Mutating a minibinder against a Fis family transcriptional regulator from Micrococcaceae

Target sequence: MRWDGLFADLEAQWERQLHAQTLAEAAELTRGEWAGLPLAARLRGARGRPLRLLLRHGHQCELTVQAVGEGWIGGRTPGGDSVLVRQAAITAVDGPLAAAVTAEGHLGGGPTLGSVLRRVARSRAAVEVVGLDGAVVVEGTVDRVGADHIDVARHARDDARRASSVRGVLVVPLEAVALVRTAGHAL

Starting binder: SDSEEDAVMFALIFFFALIESGQITSEEEIEEYLEDLEREFSSEEAREDIREFARFLRRRRSS

Predicted structure:
């Protein structure tokens, strides 16, 4: 019902991924060298653990990592918000990362930032889009996801008389985005 | 009241990304992940959403 539209292809996706995983495991028995180890793989190994991500202009994002895809990291902040961080916005990771090379045979992969943002758009979640300088660029709902940009339907500031009004669309290049997070607690 | 609902949606989107990437593959891993995820949220509405999703997955897998 609520989940059918959002995850309608789950069974087909599942069968394809289980099959691909099995074949990769049969073919892959070696460990990679450090020289071939991408940051994303180390971030996957930190899944379930808190990290501090240093961003530009002295701001930072703390999160417990849930998932890492192509060009993004997703997780939960200590305040309870969910956050989606663009990997290219990270200037450093504070703290030791394990040499967590996956033994599953998938050394990269996962959905792209655009793909995960399309699911965010379908969910109709209220988000804050945060720029590279740490400022909120827009609060609203993601309407569309292009190849290198998103359209965000702007929400009016909460006013009991007009709280749900859409006030236009802002087009935001993904290269200007540091992170997208849930909009925090409503009163 | 509404803040955890959006966070749950993101969390479930991230869960789906784990499946797409092959990082979660077995039924046991899926059940354990969703049980742990439920405990990360404080509101009963958020927890019920996760339980409803888990039931949705079980029905789809058993068919």
């Amino acid at each position: 019902m609520r989940w059918d539209g959002l995850f309608a292809d789950l069974e087909a996706q599942w069968e394809r991924q289980l099959h691909a995983q099995t074949l990769a495991e049969a073919a892959e028995l070696t460990r990679g060298e450090w020289a071939g180890l991408p940051l994303a793989a180390r971030l996957r190994g930190a899944r379930g653990r808190p990290l501090r991500l240093l961003l530009r202009h002295g701001h930072q994002c703390e999160l417990t990592v849930q998932a890492v895809g192509e060009g993004w990291i997703g997780g939960r902040t200590p305040g309870g918000d969910s956050v989606l961080v663009r990997q290219a916005a990270i200037t450093a990771v504070d703290g030791p990362l394990a040499a967590a090379v996956t033994a599953e045979g998938h050394l990269g992969g996962g959905p792209t930032l655009g793909s995960v943002l399309r699911r965010v758009a379908r969910s109709r979640a209220a988000v804050e889009v945060v720029g590279l300088d740490g400022a909120v660029v827009v609060e609203g709902t993601v309407d569309r996801v292009g190849a290198d940009h998103i359209d965000v339907a702007r929400h009016a500031r909460d006013d009991a008389r007009r709280a749900s009004s859409v006030r236009g669309v802002l087009v935001v290049p993904l290269e200007a985005v540091a992170l997208v997070r849930t909009a925090g607690h409503a009163l | 009241s509404d803040s955890e609902e959006d966070a749950v949606m993101f969390a479930l989107i991230f869960f789906f990304a784990l499946i797409e990437s092959g990082q979660i593959t077995s039924e046991e891993e899926i059940e354990e992940y969703l049980e742990d995820l439920e405990r990360e949220f404080s509101s009963e509405e958020a927890r019920e959403d996760i339980r409803e999703f888990a039931r949705f997955l079980r029905r789809r897998r058993s068919s």

All structures here are computed, and each mutation's effect is inferred from those models rather than measured.

1. The first mutant combines Glu20Lys and Gln23Asn. In the template, our best design so far, helix 1's Glu20 forms a salt bridge with the target's Arg119 and contacts its Gln13 and Pro111, while loop residue Gln23 meets its Arg44. The pair is expected to weaken binding greatly. Lys20 puts a positive charge beside Arg119, a likely source of repulsion, though the shorter Asn23 also loses Arg44.

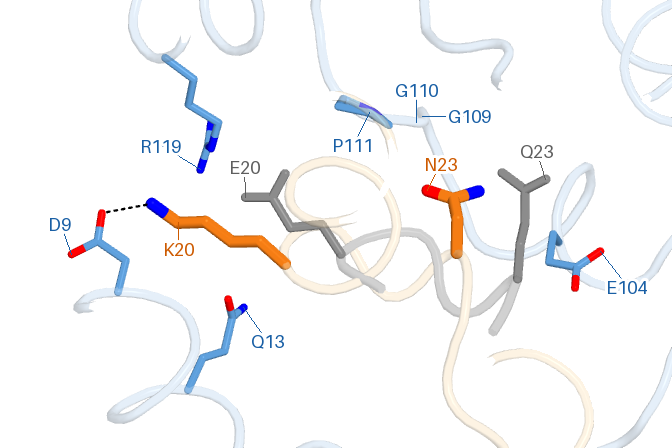
Glu20Lys and Gln23Asn near the target's Gln13, Pro111 and Arg119, with old side chains gray, new ones orange and target residues blue. Throughout, dashed lines are the polar contacts of just the one model drawn; the text goes by what most predictions agree on, which may be fewer bonds.

2. Next come Phe10Tyr and Arg60Leu. Phe10, in helix 1, lies against the target's Ser82, Val120, Ala125, Val127 and Thr182; Arg60, in helix 3, pairs with its Glu11. Compared with the template, this mutant is predicted to reduce affinity sharply. No reliable complex emerges. A hydroxyl may fit poorly in that largely nonpolar site, but either mutation could be responsible.

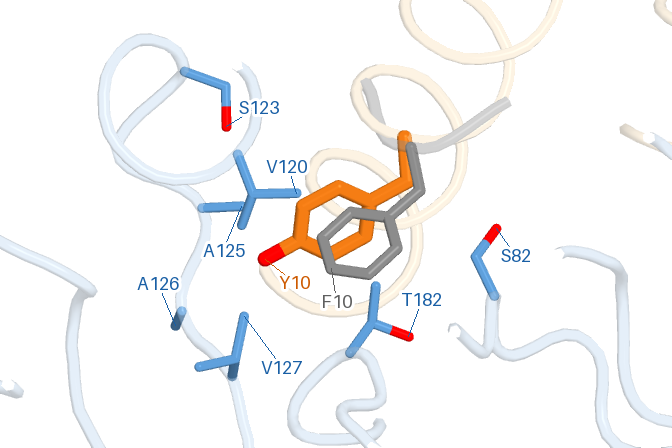
Phe10Tyr overlaid on the template, beside the target's Ser82, Val120 and Thr182.

3. Ala17Tyr is paired with Ile24Pro. Ala17, in helix 1, sits against the target's Trp72 and Pro111, and loop residue Ile24 grazes its Arg47. Predicted affinity falls steeply, and the binder's placement becomes uncertain. Tyrosine may be too big for the space, or proline may distort the loop.

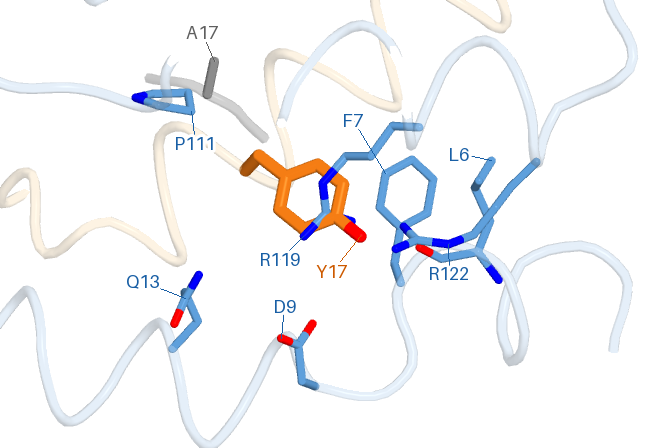
Ala17Tyr overlaid on the template, near the target's Gln13, Pro111 and Arg119.

4. This mutant carries Ala7Arg and Tyr33Gln. Ala7 makes a backbone hydrogen bond to the target's Ser82, and helix 2's Tyr33 brushes its Gln66. The complex is predicted to form about as readily, so the template stays. Arg7 keeps that bond and reaches the target's Gly80, Asp81 and Thr182, but nearness to its like-charged Arg76 may cancel any benefit.

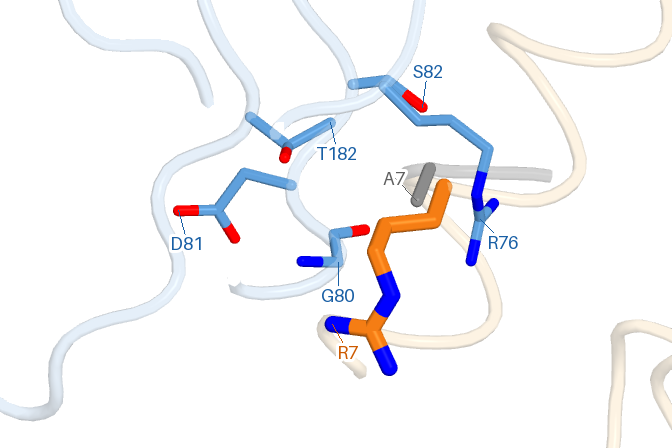
Ala7Arg among the target's Arg76, Gly80, Asp81 and Ser82.

5. Arg60Leu returns, now with Ser63Gln. Arg60 has its salt bridge to the target's Glu11, while the terminal Ser63 has no lasting contact. Modelled affinity improves, and this becomes the template. Neither new residue touches the target consistently, so local contacts don't explain the gain, although the binder's Asp6 picks up a salt bridge to the target's Arg161. In hindsight, Phe10Tyr looks the likelier culprit in mutant 2.

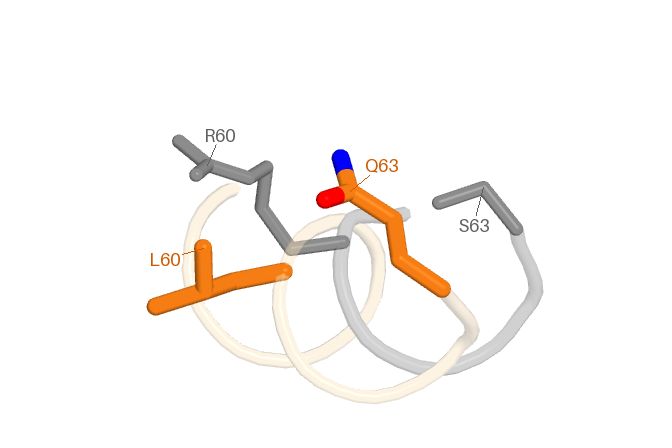
Arg60Leu and Ser63Gln, with no target residue close enough to be drawn.

6. Here we have Asp2Trp and Phe41Tyr. Asp2, at the start of helix 1, skims the target's Arg161 and His185; loop residue Phe41 leans on its Arg76. The prediction is a loss of affinity. Tyr41 keeps Arg76, but Trp2 finds no partner and the binder's Asp6 loses its bridge to Arg161. Removing an acid near that arginine may be the cost.

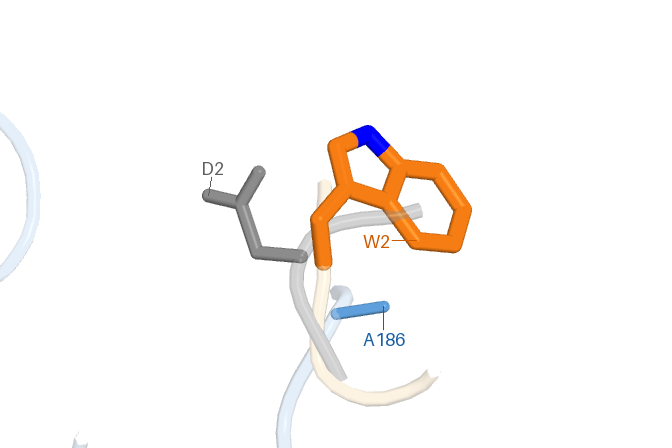
Asp2Trp near the target's Ala186.

7. Phe14Leu comes with Leu37Asp. Phe14, in helix 1, covers the target's Gln66, Ala67, Trp72, Gly74, Gly75 and Leu84, whereas helix 2's Leu37 only grazes Gln66. These mutations are expected to weaken binding severely. The model cannot place the binder with confidence. Strand glycines leave a flat surface that probably suits a ring better than leucine, though Asp37 could also unsettle the binder's fold.

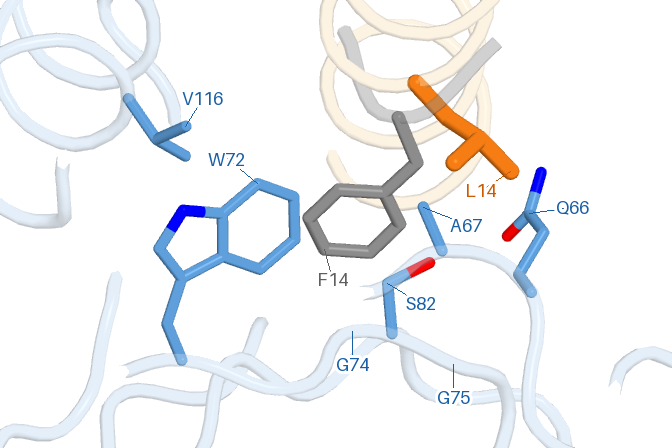
Phe14Leu overlaid on the template, against the target's Trp72, Gly74 and Gly75.

8. Phe14Ser changes the same strand-facing residue, alongside Glu32Arg at a helix 2 position with no regular target contact. This mutant is predicted to reduce affinity drastically, again without a dependable complex. Serine would leave the patch largely uncovered. Neither Phe14 mutation is tested alone, but together they suggest the ring matters.

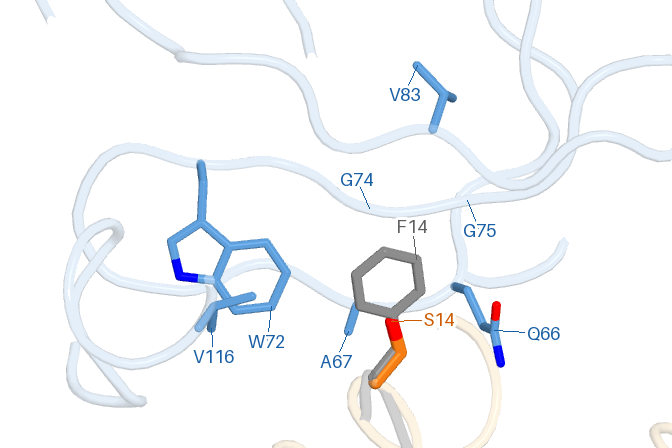
Phe14Ser overlaid on the template, by the target's Gln66, Trp72 and Gly75.

9. Met9Phe is combined with Ile24Arg. Met9, in helix 1, rests on the target's Ser123, and Ile24 lies at the fringe of its Arg47. Computed affinity falls a long way, and no convincing arrangement is found. A rigid ring may not fit where flexible methionine does, or Arg24 may repel Arg47.

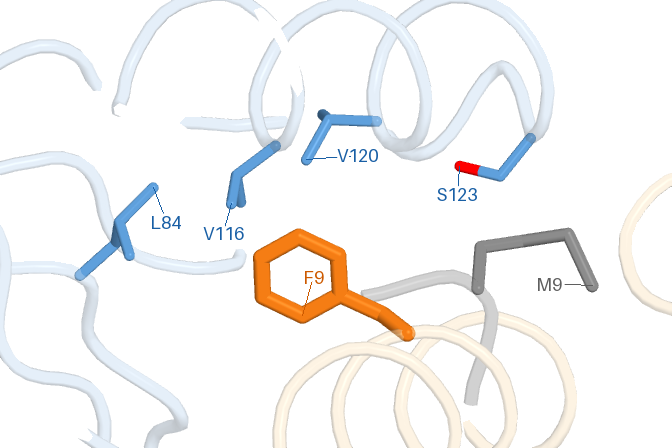
Met9Phe near the target's Val116, Val120 and Ser123.

10. Ile13Ala and Leu18Met both alter helix 1. Ile13 contacts the target's Arg119 and Val120, and Leu18 its Arg47 and Ala67. The complex is expected to form far less readily. Ala13 no longer reaches Val120, while Met18 trades Arg47 for the target's Pro111. A gap in the hydrophobic packing at position 13 is a plausible cause, though Met18 may contribute.

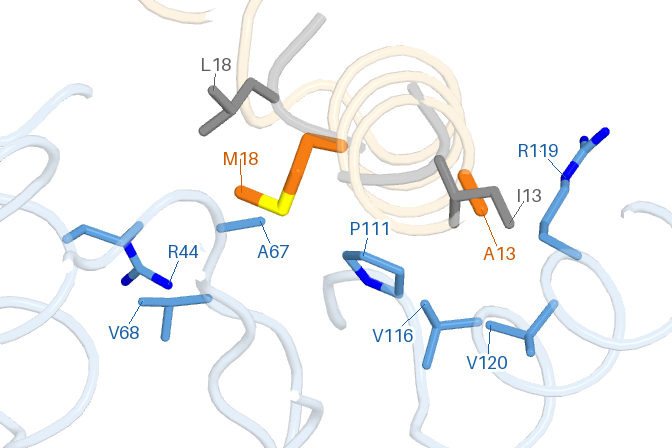
Ile13Ala and Leu18Met by the target's Ala67, Pro111, Arg119 and Val120.

11. Now take Met9Ile and Phe15Ile, also in helix 1. Met9 touches the target's Ser123, and Phe15 has no persistent target contact. Predicted affinity is much reduced. Ile9 keeps Ser123 and adds the target's Trp3, and Ile15 stays out of contact, so these contacts offer little explanation. Two β-branched residues might weaken the helix, or Phe15 may support the binder's core.

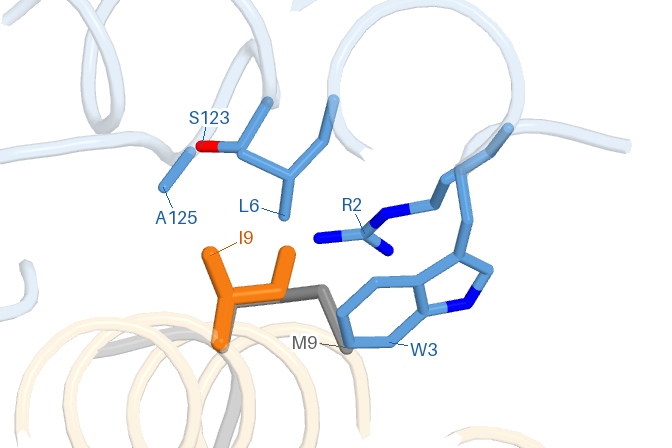
Met9Ile beside the target's Trp3, Leu6 and Ser123.

12. This mutant has Phe10Leu and Asp49Ile. Phe10 occupies the site around the target's Ser82, Val120 and Thr182, while helix 3's Asp49 has no stable contact in this template. The model predicts a gain of affinity, and both mutations are carried forward. Leu10 keeps those three partners, giving up the target's Ala125 and Val127, and Ile49 meets its Trp3. Leucine may fit more comfortably, and isoleucine offers the indole a nonpolar surface, but their contributions cannot be separated.

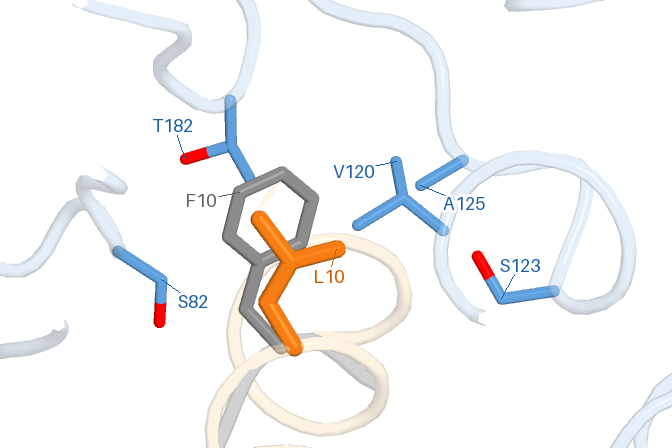
Phe10Leu next to the target's Ser82, Val120 and Thr182.

13. Ser3Arg and Arg61Ala sit at opposite ends of the binder. Ser3 brushes the target's Ala183 and His185, and Arg61 now has no consistent partner. They are expected to leave binding roughly as it is, and neither is kept. Arg3 gains a salt bridge to the target's Asp81 and a hydrogen bond to its Gly79 backbone, which may be worth little at so exposed an edge.

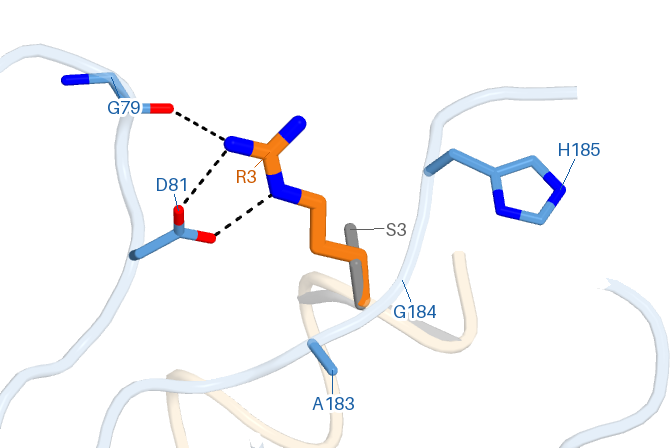
Ser3Arg near the target's Gly79, Asp81 and His185.

14. Ser3Arg is tried again at that edge, with Leu18Ala. Leu18 lies against the target's Arg47, Gln66 and Ala67. The pair is predicted to preserve affinity, and the template stands. Arg3 again finds Asp81, and Ala18 largely withdraws from its partners, while the binder's Glu29 bridges to Arg47, perhaps compensating. This tolerance at position 18 points toward Ile13Ala as the problem in mutant 10.

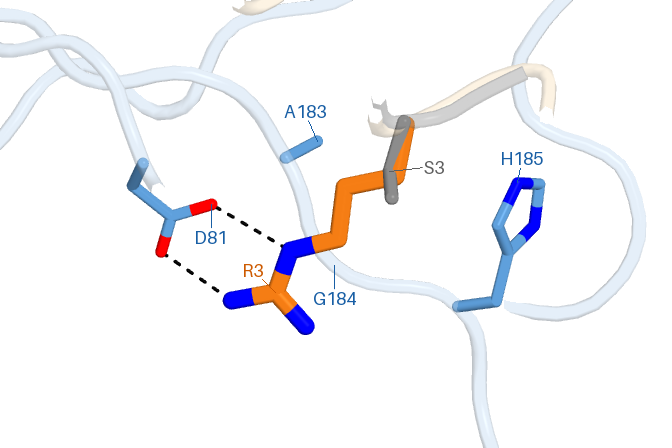
Ser3Arg by the target's Asp81, Gly184 and His185.

15. Leu10Ala and Ile13Val change neighbours on one face of helix 1. Both touch the target's Val120, with Leu10 also on its Ser82 and Thr182, and Ile13 on its Leu6 and Arg119. Modelled affinity drops sharply. The binder shifts: Ala10 meets the target's Arg122, Val13 makes only glancing contacts, and Asp6 loses the target's Ala125, Ala126 and Thr182. The smaller side chains probably cannot hold the helix in register.

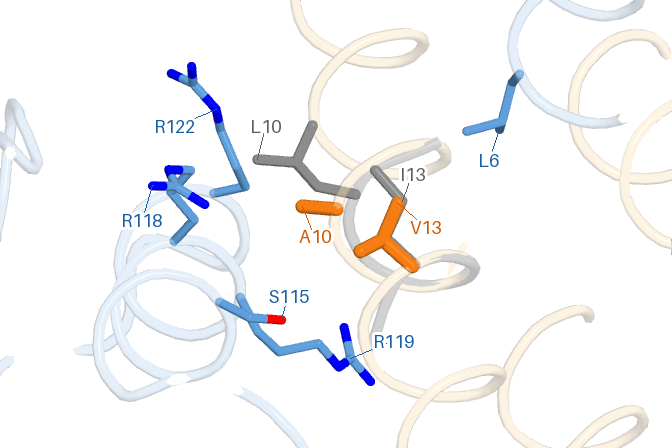
Leu10Ala and Ile13Val near the target's Leu6, Arg119 and Arg122.

16. Met9Trp accompanies Glu20Asp. Met9 here contacts the target's Trp3, Leu6 and Ser123, and Glu20 its Pro111 and Arg119. The complex is predicted to form much less readily. Trp9 adds the target's Phe7, and Asp20 retains the salt bridge but exchanges Pro111 for the target's Gln17. Tryptophan may crowd the site, or aspartate may be too short to serve both original partners.

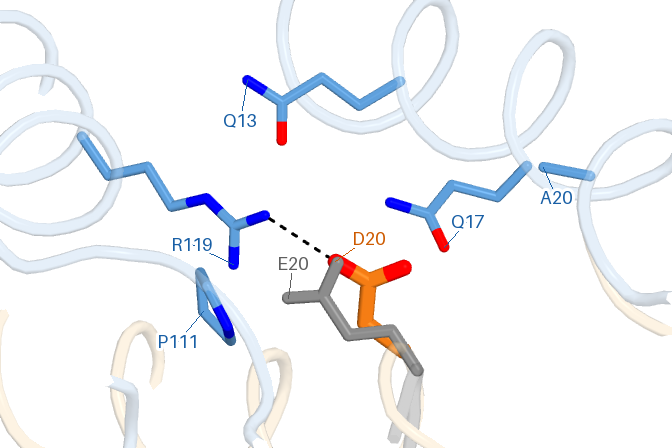
Glu20Asp among the target's Gln17, Pro111 and Arg119.

17. Ile49Val and Phe53Trp lie in helix 3, where Ile49 touches the target's Trp3 and Phe53 its Phe7. Predicted affinity is greatly reduced. Val49 still meets Trp3, and Trp53 adds the target's Leu6 and Leu10, so the contacts alone don't account for it. The larger ring may displace the target's helix, or valine may cover Trp3 less well.

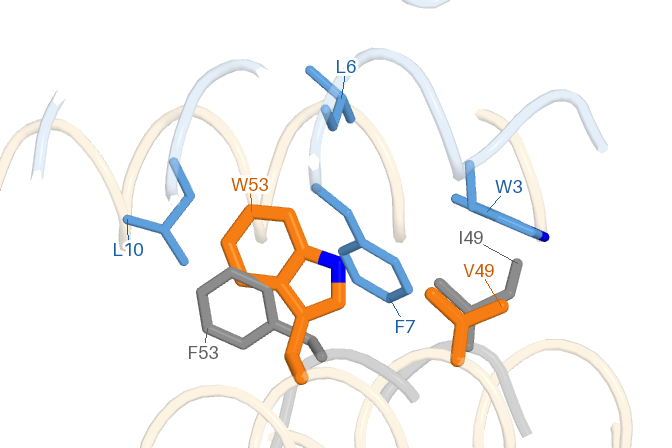
Ile49Val and Phe53Trp against the target's Trp3, Leu6, Phe7 and Leu10.

The best design overall is mutant 12, carrying Phe10Leu, Asp49Ile, Arg60Leu and Ser63Gln. It is predicted to bind better than the starting design, with a confidently modelled interface.

Final binder: SDSEEDAVMLALIFFFALIESGQITSEEEIEEYLEDLEREFSSEEAREIIREFARFLRRLRSQ

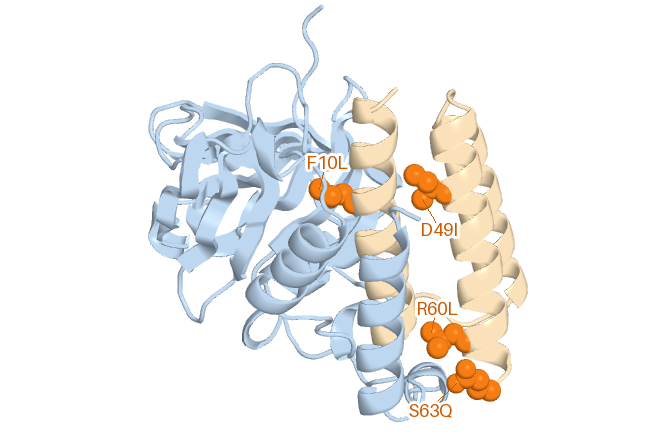
The final complex, with the target pale blue, the binder pale orange and the mutated side chains as orange spheres.

With the caveat that every mutation came in a pair, the predictions favor a closely fitted hydrophobic face on binder helix 1. That means leucine at 10 and isoleucine at 13 around the target's Val120, an aromatic ring at 14 over its Trp72, Gly74 and Gly75, flexible methionine at 9, and a small residue at 17. On helix 3, they favor Ile49 and Phe53 against the target's Trp3 and Phe7, and Leu60, which in the final model lies by its Glu11 and Trp14. Acidic side chains suit the target's arginines, notably the binder's Glu20 at Arg119 and Asp6 at Arg161 and Arg2.

Binder positions 3, 7, 18, 33 and 61 look more forgiving. The models argue against shrinking positions 13 and 14, putting alanine or tyrosine at 10, adding larger rings at 9, 17 or 53, and placing a positive charge beside the target's Arg119. Extra contacts alone do not reliably raise predicted affinity.